# Editing a helical minibinder against an insect chemosensory protein

A proline sits in a surface loop of the target, a chemosensory protein from Neoptera, beside a helix that offers both hydrophobic and charged side chains. A 64-residue minibinder lays two helices across this surface. All structures and outcomes here are computed predictions, and none has been checked by experiment.

Target sequence: MKSLLILCLVIAAVWARPETYDTRYDDFDAETLVENVRLLKAYGHCFLGTGPCTPEGSDFKKTIPDALRTGCGKCTAKQRHLIRVVVQGFRSKTPDLWQQLVKKEDPNGQYKEIFTRFLNGSD

Starting design: SEEDKETITNLIYFIIIVLKDTLEVLNKIKNGEKPSKKEIKDVITEIIFLIKAIITTIKERLNQ

Backbone model:
């Protein structure tokens, strides 16, 4: 008995569905955000849970743990660019907030390699 | 709903943050000081992001 064809069809159907994070916010202007350190700090505090979130910020905050664990495995190309821009902004302009975010989301460095590989990727 | 209350509360706090930064610039003008171009740009950027967040919130409520 071969249920392999049925399993392949189910896997293909799941793979064919959008297995990405919500794309409503793919047009978020990350470049402008990182140019304003006060605004960047506000979003950093949103992600830390120590400050308010916009609707876009709330969605990104919900996504961060899974994106960290998977190296952005469920990200669209736009989302990959978006996250790289924001993370580069945190690392360069608000490194203290970046360190707090890493401590909060990956205190043991368990996902450091996979996420670093994602950050350094061209896609 | 509880999610709507949280969303509205977060927008209010964000409005307060933007208002505080705007008032800092206005207070400089009141005191005869000239704010820098960067300070003005930063406030405008914060206002634009606030407007976008409000628009997004309205769109999400219309889709419910």
């Amino acid at each position: 008995m071969k249920s392999l064809l049925i399993l392949c069809l189910v896997i293909a159907a799941v793979w064919a569905r959008p297995e990405t994070y919500d794309t409503r916010y793919d047009d978020f202007d990350a470049e402008t955000l990182v140019e304003n350190v006060r605004l960047l700090k506000a979003y950093g505090h949103c992600f830390l849970g120590t400050g308010p979130c916009t609707p876009e910020g709330s969605d990104f905050k919900k996504t961060i743990p899974d994106a960290l664990r998977t190296g952005c495995g469920k990200c669209t190309a736009k989302q990959r660019h978006l996250i790289r821009v924001v993370v580069q902004g945190f690392r360069s302009k608000t490194p203290d907030l970046w360190q707090q975010l890493v401590k909060k989301e990956d205190p043991n460095g368990q996902y450091k390699e996979i996420f670093t590989r994602f950050l350094n990727g061209s896609d | 709903s509880e999610e709507d209350k949280e969303t509205i509360t977060n927008l209010i706090y964000f409005i307060i943050i933007v208002l505080k930064d705007t008032l800092e610039v206005l207070n400089k003008i009141k005191n005869g000081e000239k704010p820098s171009k960067k300070e003005i740009k930063d406030v405008i950027t914060e206002i634009i992001f606030l407007i976008k967040a409000i628009i997004t919130t309205i769109k999400e409520r219309l889709n419910q």

At the start, the binder's first helix places Tyr13 on that proline, target Pro52, and Phe14 on target Leu39 and Thr54, while its Asp21 and Glu24 form salt bridges with target Arg38. On the second helix, Phe49 covers a patch that includes target Phe28, Leu33 and Leu39. Each trial is compared with the reference, the best design so far.

## Trial 1: valine in place of Thr7

The ranking is about the same, and the edit is not kept. Neither side chain holds a steady target contact from this spot on the first helix, so trading a hydroxyl for a methyl probably matters little.

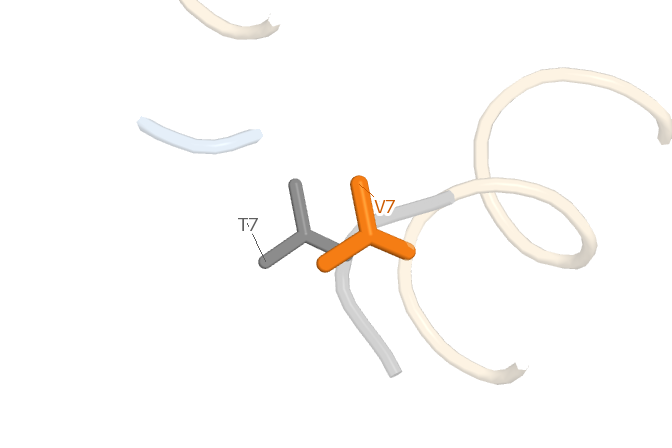
Valine in place of Thr7, with no target residue near enough to draw; close-ups show old side chains in gray, new ones in orange and target residues in blue. Only one of the repeated predictions is pictured each time, with dashes for its possible hydrogen bonds; some don't hold up in repeat predictions, and the text doesn't count them.

## Trial 2: arginine in place of Lys41

Predicted binding hardly changes, so lysine stays. On the second helix, Lys41 forms a salt bridge with target Glu35, which arginine only grazes. That ion pair appears to contribute little.

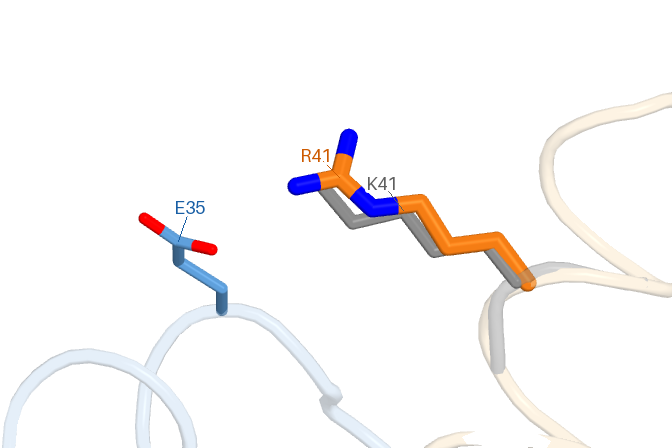
Arginine in place of Lys41, with target Glu35.

## Trial 3: glutamine in place of Asn10

This design ranks higher and becomes the reference. From the first helix, asparagine only just reaches target Pro52 and Cys53. Glutamine rests against both and against target Thr54, and it hydrogen-bonds to the Pro52 backbone. The extra methylene plausibly brings the amide within reach of the loop. Binder Glu6 and Thr9 also settle on that proline, while binder Tyr13 leaves it.

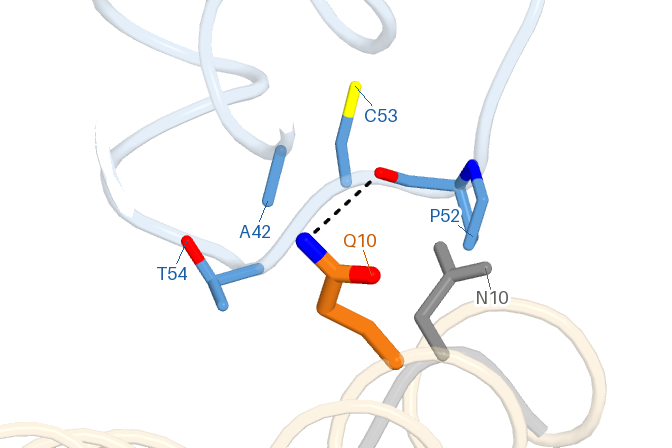
Glutamine in place of Asn10, with the old binder overlaid on the new pose beside target Ala42, Pro52, Cys53 and Thr54.

## Trial 4: tyrosine in place of Lys20

The result is level with the reference, which stands. The ring lies against target Arg38, which lysine scarcely meets, but binder Glu24 loses its salt bridge to that arginine and binder Asp21 its packing there. Gain and loss may cancel.

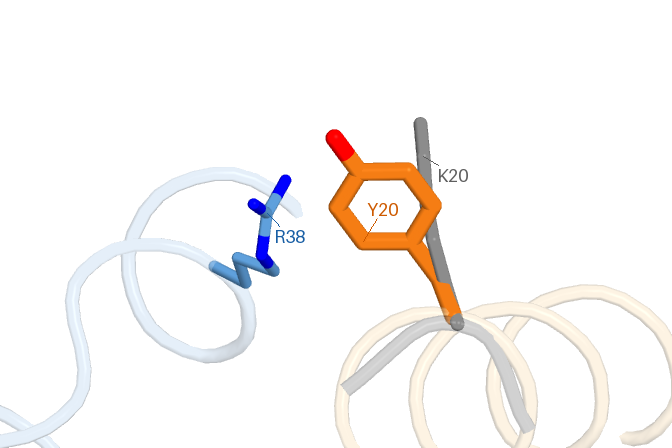
Tyrosine in place of Lys20, with target Arg38.

## Trial 5: phenylalanine in place of Tyr13

This edit is expected neither to help nor to hurt, and it is dropped. Both rings rest on target Ala42, suggesting that the tyrosine hydroxyl adds little.

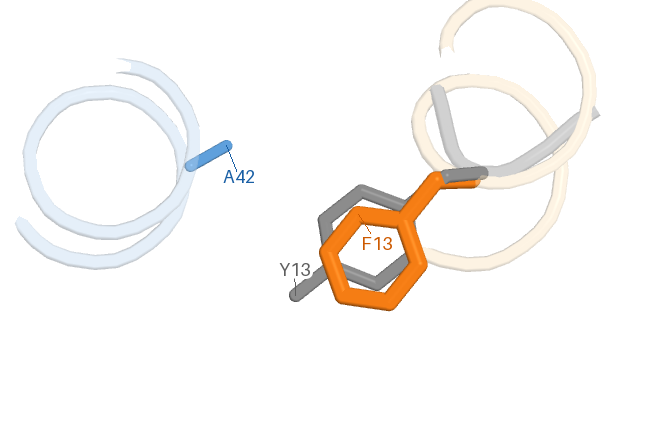
Phenylalanine in place of Tyr13, with target Ala42.

## Trial 6: histidine in place of Tyr13 and methionine in place of Ala53

Predicted binding is stronger, and both edits enter the reference. Histidine gives up tyrosine's contact with target Ala42 and finds no steady partner. On the second helix, methionine reaches target Pro52 and Thr54, where alanine only brushes the latter.

The pose also shifts: binder Glu6 and Thr9 leave target Pro52, binder Thr7 moves onto target Gly51 and Pro52, and binder Gln10 meets target His45. This trial alone cannot say which edit is responsible.

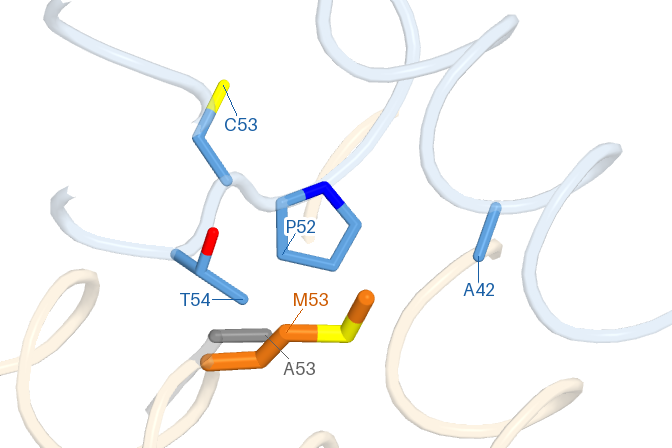
Methionine in place of Ala53, with the old binder overlaid on the new pose beside target Ala42, Pro52, Cys53 and Thr54.

## Trial 7: leucine in place of Gln10

The design ranks far lower, so glutamine stays. Leucine retains the contacts with target His45 and Gly51 and adds target Thr50, so lost packing does not explain the drop. A polar tip may suit the histidine and the loop backbone better than a branched hydrocarbon does.

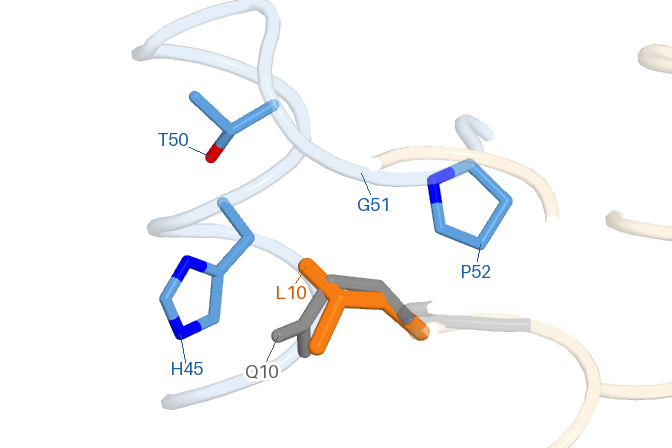
Leucine in place of Gln10, with target His45, Thr50, Gly51 and Pro52.

## Trial 8: valine in place of Thr7

Again the ranking barely moves, and threonine remains. The position now lies against target Gly51 and Pro52, and the similarly shaped valine makes the same contacts. The hydroxyl seems dispensable.

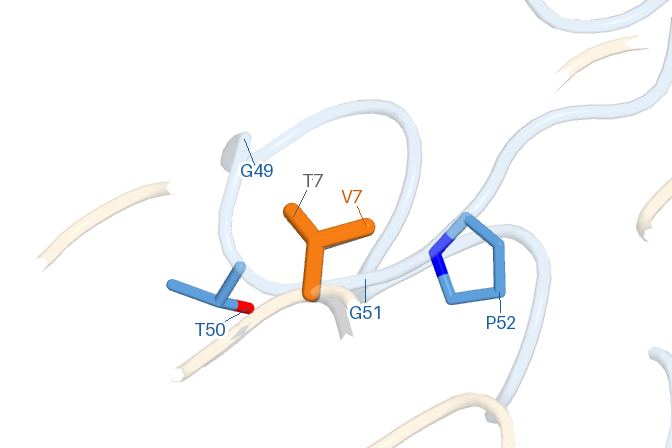
Valine in place of Thr7, with target Gly49, Thr50, Gly51 and Pro52.

## Trial 9: isoleucine in place of Glu46

This edit is expected to hurt and is set aside. Glutamate, on the second helix, hydrogen-bonds to target Asn36 and touches target Leu39. Isoleucine touches both, plus target Arg38, but cannot make the hydrogen bond, a likely cost. The pose shifts too, taking binder Thr7 off the loop and binder Gln10 away from target His45.

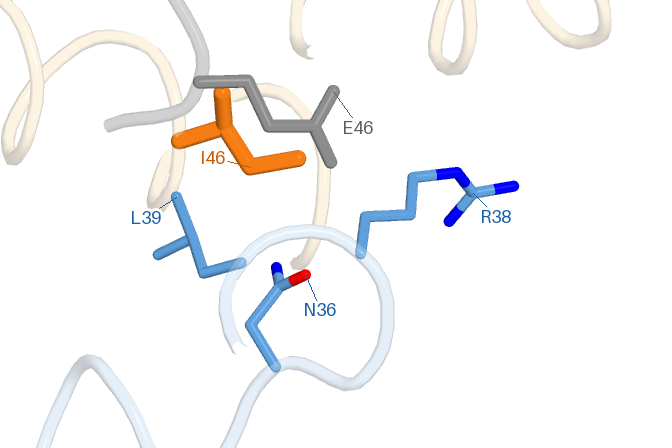
Isoleucine in place of Glu46, with target Asn36, Arg38 and Leu39.

## Trial 10: tyrosine in place of Glu6 and leucine in place of Asp42

Predicted binding is much weaker, and neither edit survives. The local contacts do not show why: binder position 6 still rests on target Thr50, and position 42 still skims target Asn36. Elsewhere, binder Lys38 loses its hydrogen bond to the backbone of target Glu35, and binder Phe14 trades target Ala42 for Arg38. Removing two negative charges may matter, but the edits cannot be separated.

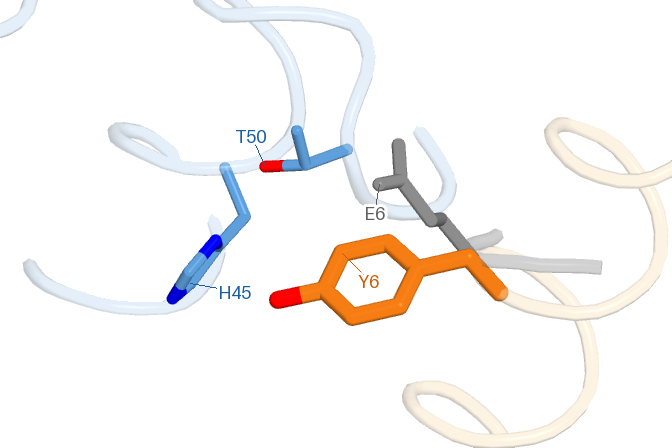
Tyrosine in place of Glu6, with target His45 and Thr50.

## Trial 11: phenylalanine in place of Thr7 and glutamine in place of Thr56

The pair ranks alongside the reference and is not carried forward. Phenylalanine covers target Gly51 and Pro52 as threonine does. On the second helix, glutamine keeps target Cys53 and Thr54 and adds Pro55. There seems to be room for larger side chains here, without any net reward.

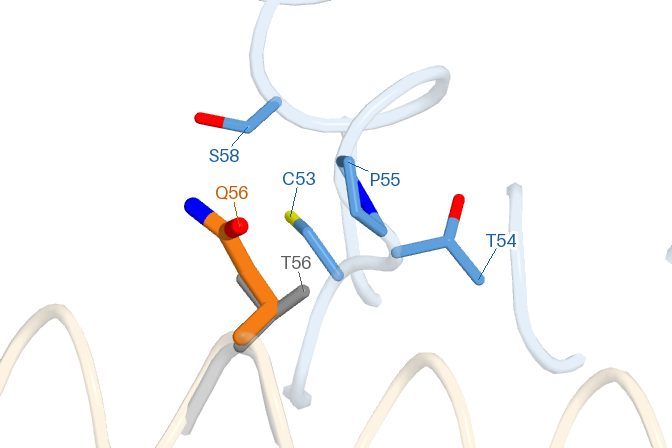
Glutamine in place of Thr56, with target Cys53, Thr54, Pro55 and Ser58.

## Trial 12: tryptophan in place of Glu46

This variant ranks far lower and is discarded. Its placement on the target is too uncertain to read contacts from. Presumably the bulky indole fits poorly where glutamate hydrogen-bonds to target Asn36, which agrees with the isoleucine result.

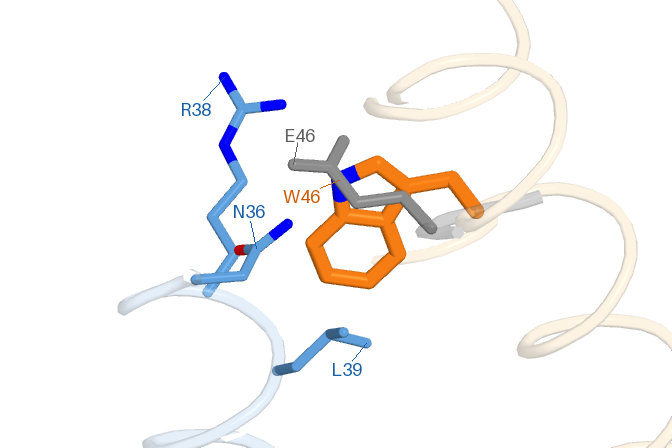
Tryptophan in place of Glu46, with target Asn36, Arg38 and Leu39.

## Trial 13: tyrosine in place of Met53

The edit is expected to hurt badly, so the reference is unchanged. Methionine spans target Pro52 and Thr54, whereas tyrosine keeps only the proline, and binder Thr56 loses target Thr54 as well. A large, rigid ring may keep the second helix from seating against the loop.

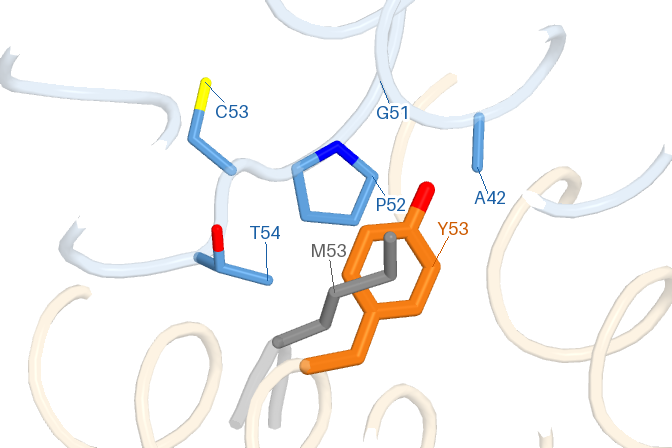
Tyrosine in place of Met53, with target Ala42, Gly51, Pro52, Cys53 and Thr54.

## Trial 14: isoleucine in place of Thr45 and leucine in place of Phe49

Predicted binding weakens, and both edits are dropped. Isoleucine keeps target Leu39 and adds Thr32. Leucine holds target Leu39 and Tyr43 but exchanges Phe28 for Thr54, while binder Phe14 slips off Leu39. Losing the broad aromatic face is a plausible cause, though neither edit is tested alone.

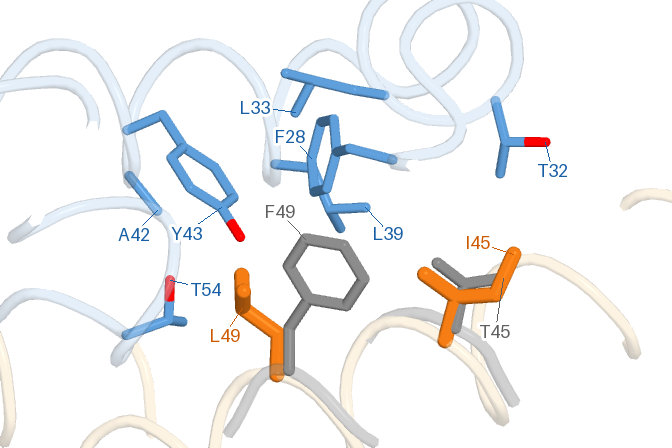
Leucine in place of Phe49 and isoleucine in place of Thr45, with target Phe28, Thr32, Leu33, Leu39, Ala42, Tyr43 and Thr54.

## Trial 15: alanine in place of Met53

The return to alanine ranks higher and gives a new reference. Alanine keeps target Pro52 and releases Thr54. Binder Phe49 leaves target Phe28 and gains Ala42 and Thr54, so the small side chain may be making room for the ring.

This design differs from the trial 3 reference only by His13, which isolates that edit as beneficial. Since histidine has no steady target contact, its effect is probably indirect, perhaps allowing the shifted pose.

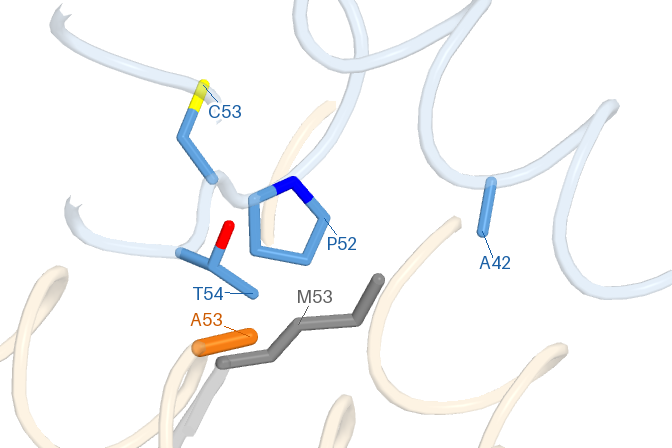
Alanine in place of Met53, with target Ala42, Pro52, Cys53 and Thr54.

## Trial 16: arginine in place of Gln10

Predicted binding is essentially unchanged, and glutamine is retained. Arginine keeps target His45 and Gly51, loses Thr50, and hydrogen-bonds to the histidine. Taken with asparagine and leucine, this suggests that the position needs both reach and a polar end.

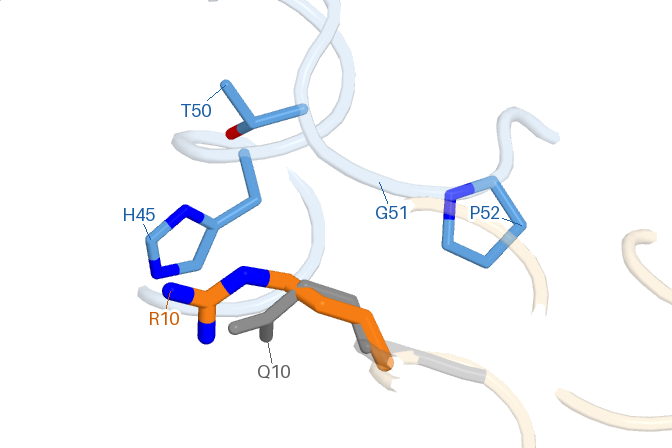
Arginine in place of Gln10, with target His45, Thr50, Gly51 and Pro52.

## Trial 17: leucine in place of Phe49 and isoleucine in place of Thr56

Together these rank far lower, and the reference stands. In the reference, binder Phe49 sits among target Leu39, Ala42, Tyr43 and Thr54, and binder Thr56 against target Cys53 and Thr54. The variant yields no reliable placement to compare. Both designs with Leu49 lose ground, which casts suspicion on it, but each carries a second edit.

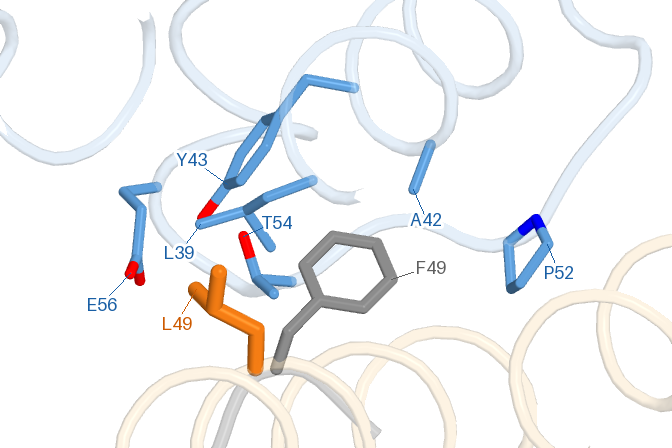
Leucine in place of Phe49, with the variant overlaid on the earlier pose beside target Leu39, Ala42, Tyr43, Pro52, Thr54 and Glu56.

## The final design: glutamine in place of Asn10 and histidine in place of Tyr13

The best design is that of trial 15. With just these two edits, it ranks far higher than the start, and its interface is predicted with confidence.

Final design: SEEDKETITQLIHFIIIVLKDTLEVLNKIKNGEKPSKKEIKDVITEIIFLIKAIITTIKERLNQ

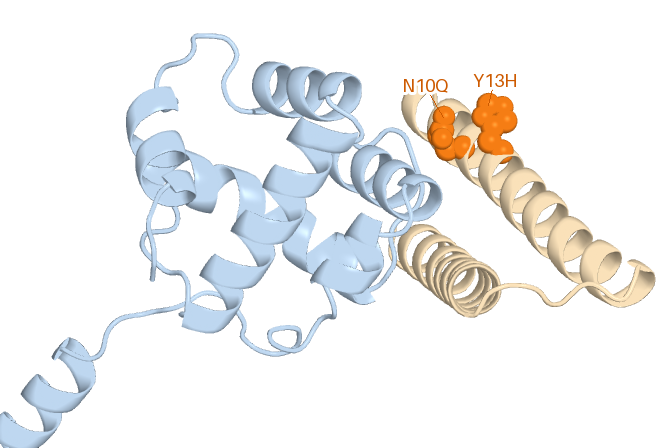
The final complex, with the target in pale blue, the binder in pale orange and side chains that differ from the start as orange spheres.

## What this target wants from a binder

The predictions favor aromatic cover for the target's hydrophobic patch, with binder Phe14 and Phe49 over target Leu39 and Ala42, although Phe14 is never edited. Against the target's Pro52 loop and His45, they favor a long polar side chain at binder position 10, glutamine or arginine, and a small one at 53. Histidine is preferred to tyrosine at binder position 13, while position 7 is tolerant.

Near target Asn36 and Arg38, the favored surface is acidic: binder Asp21, Asp42 and Glu46 all form salt bridges with the arginine, and Glu46 also hydrogen-bonds to the asparagine. The predictions argue against hydrophobic replacements at binder positions 10 and 46 and a bulky ring at 53. Less certainly, because the edits come in pairs, they also argue against shrinking Phe49 or giving up the acids at 6 and 42.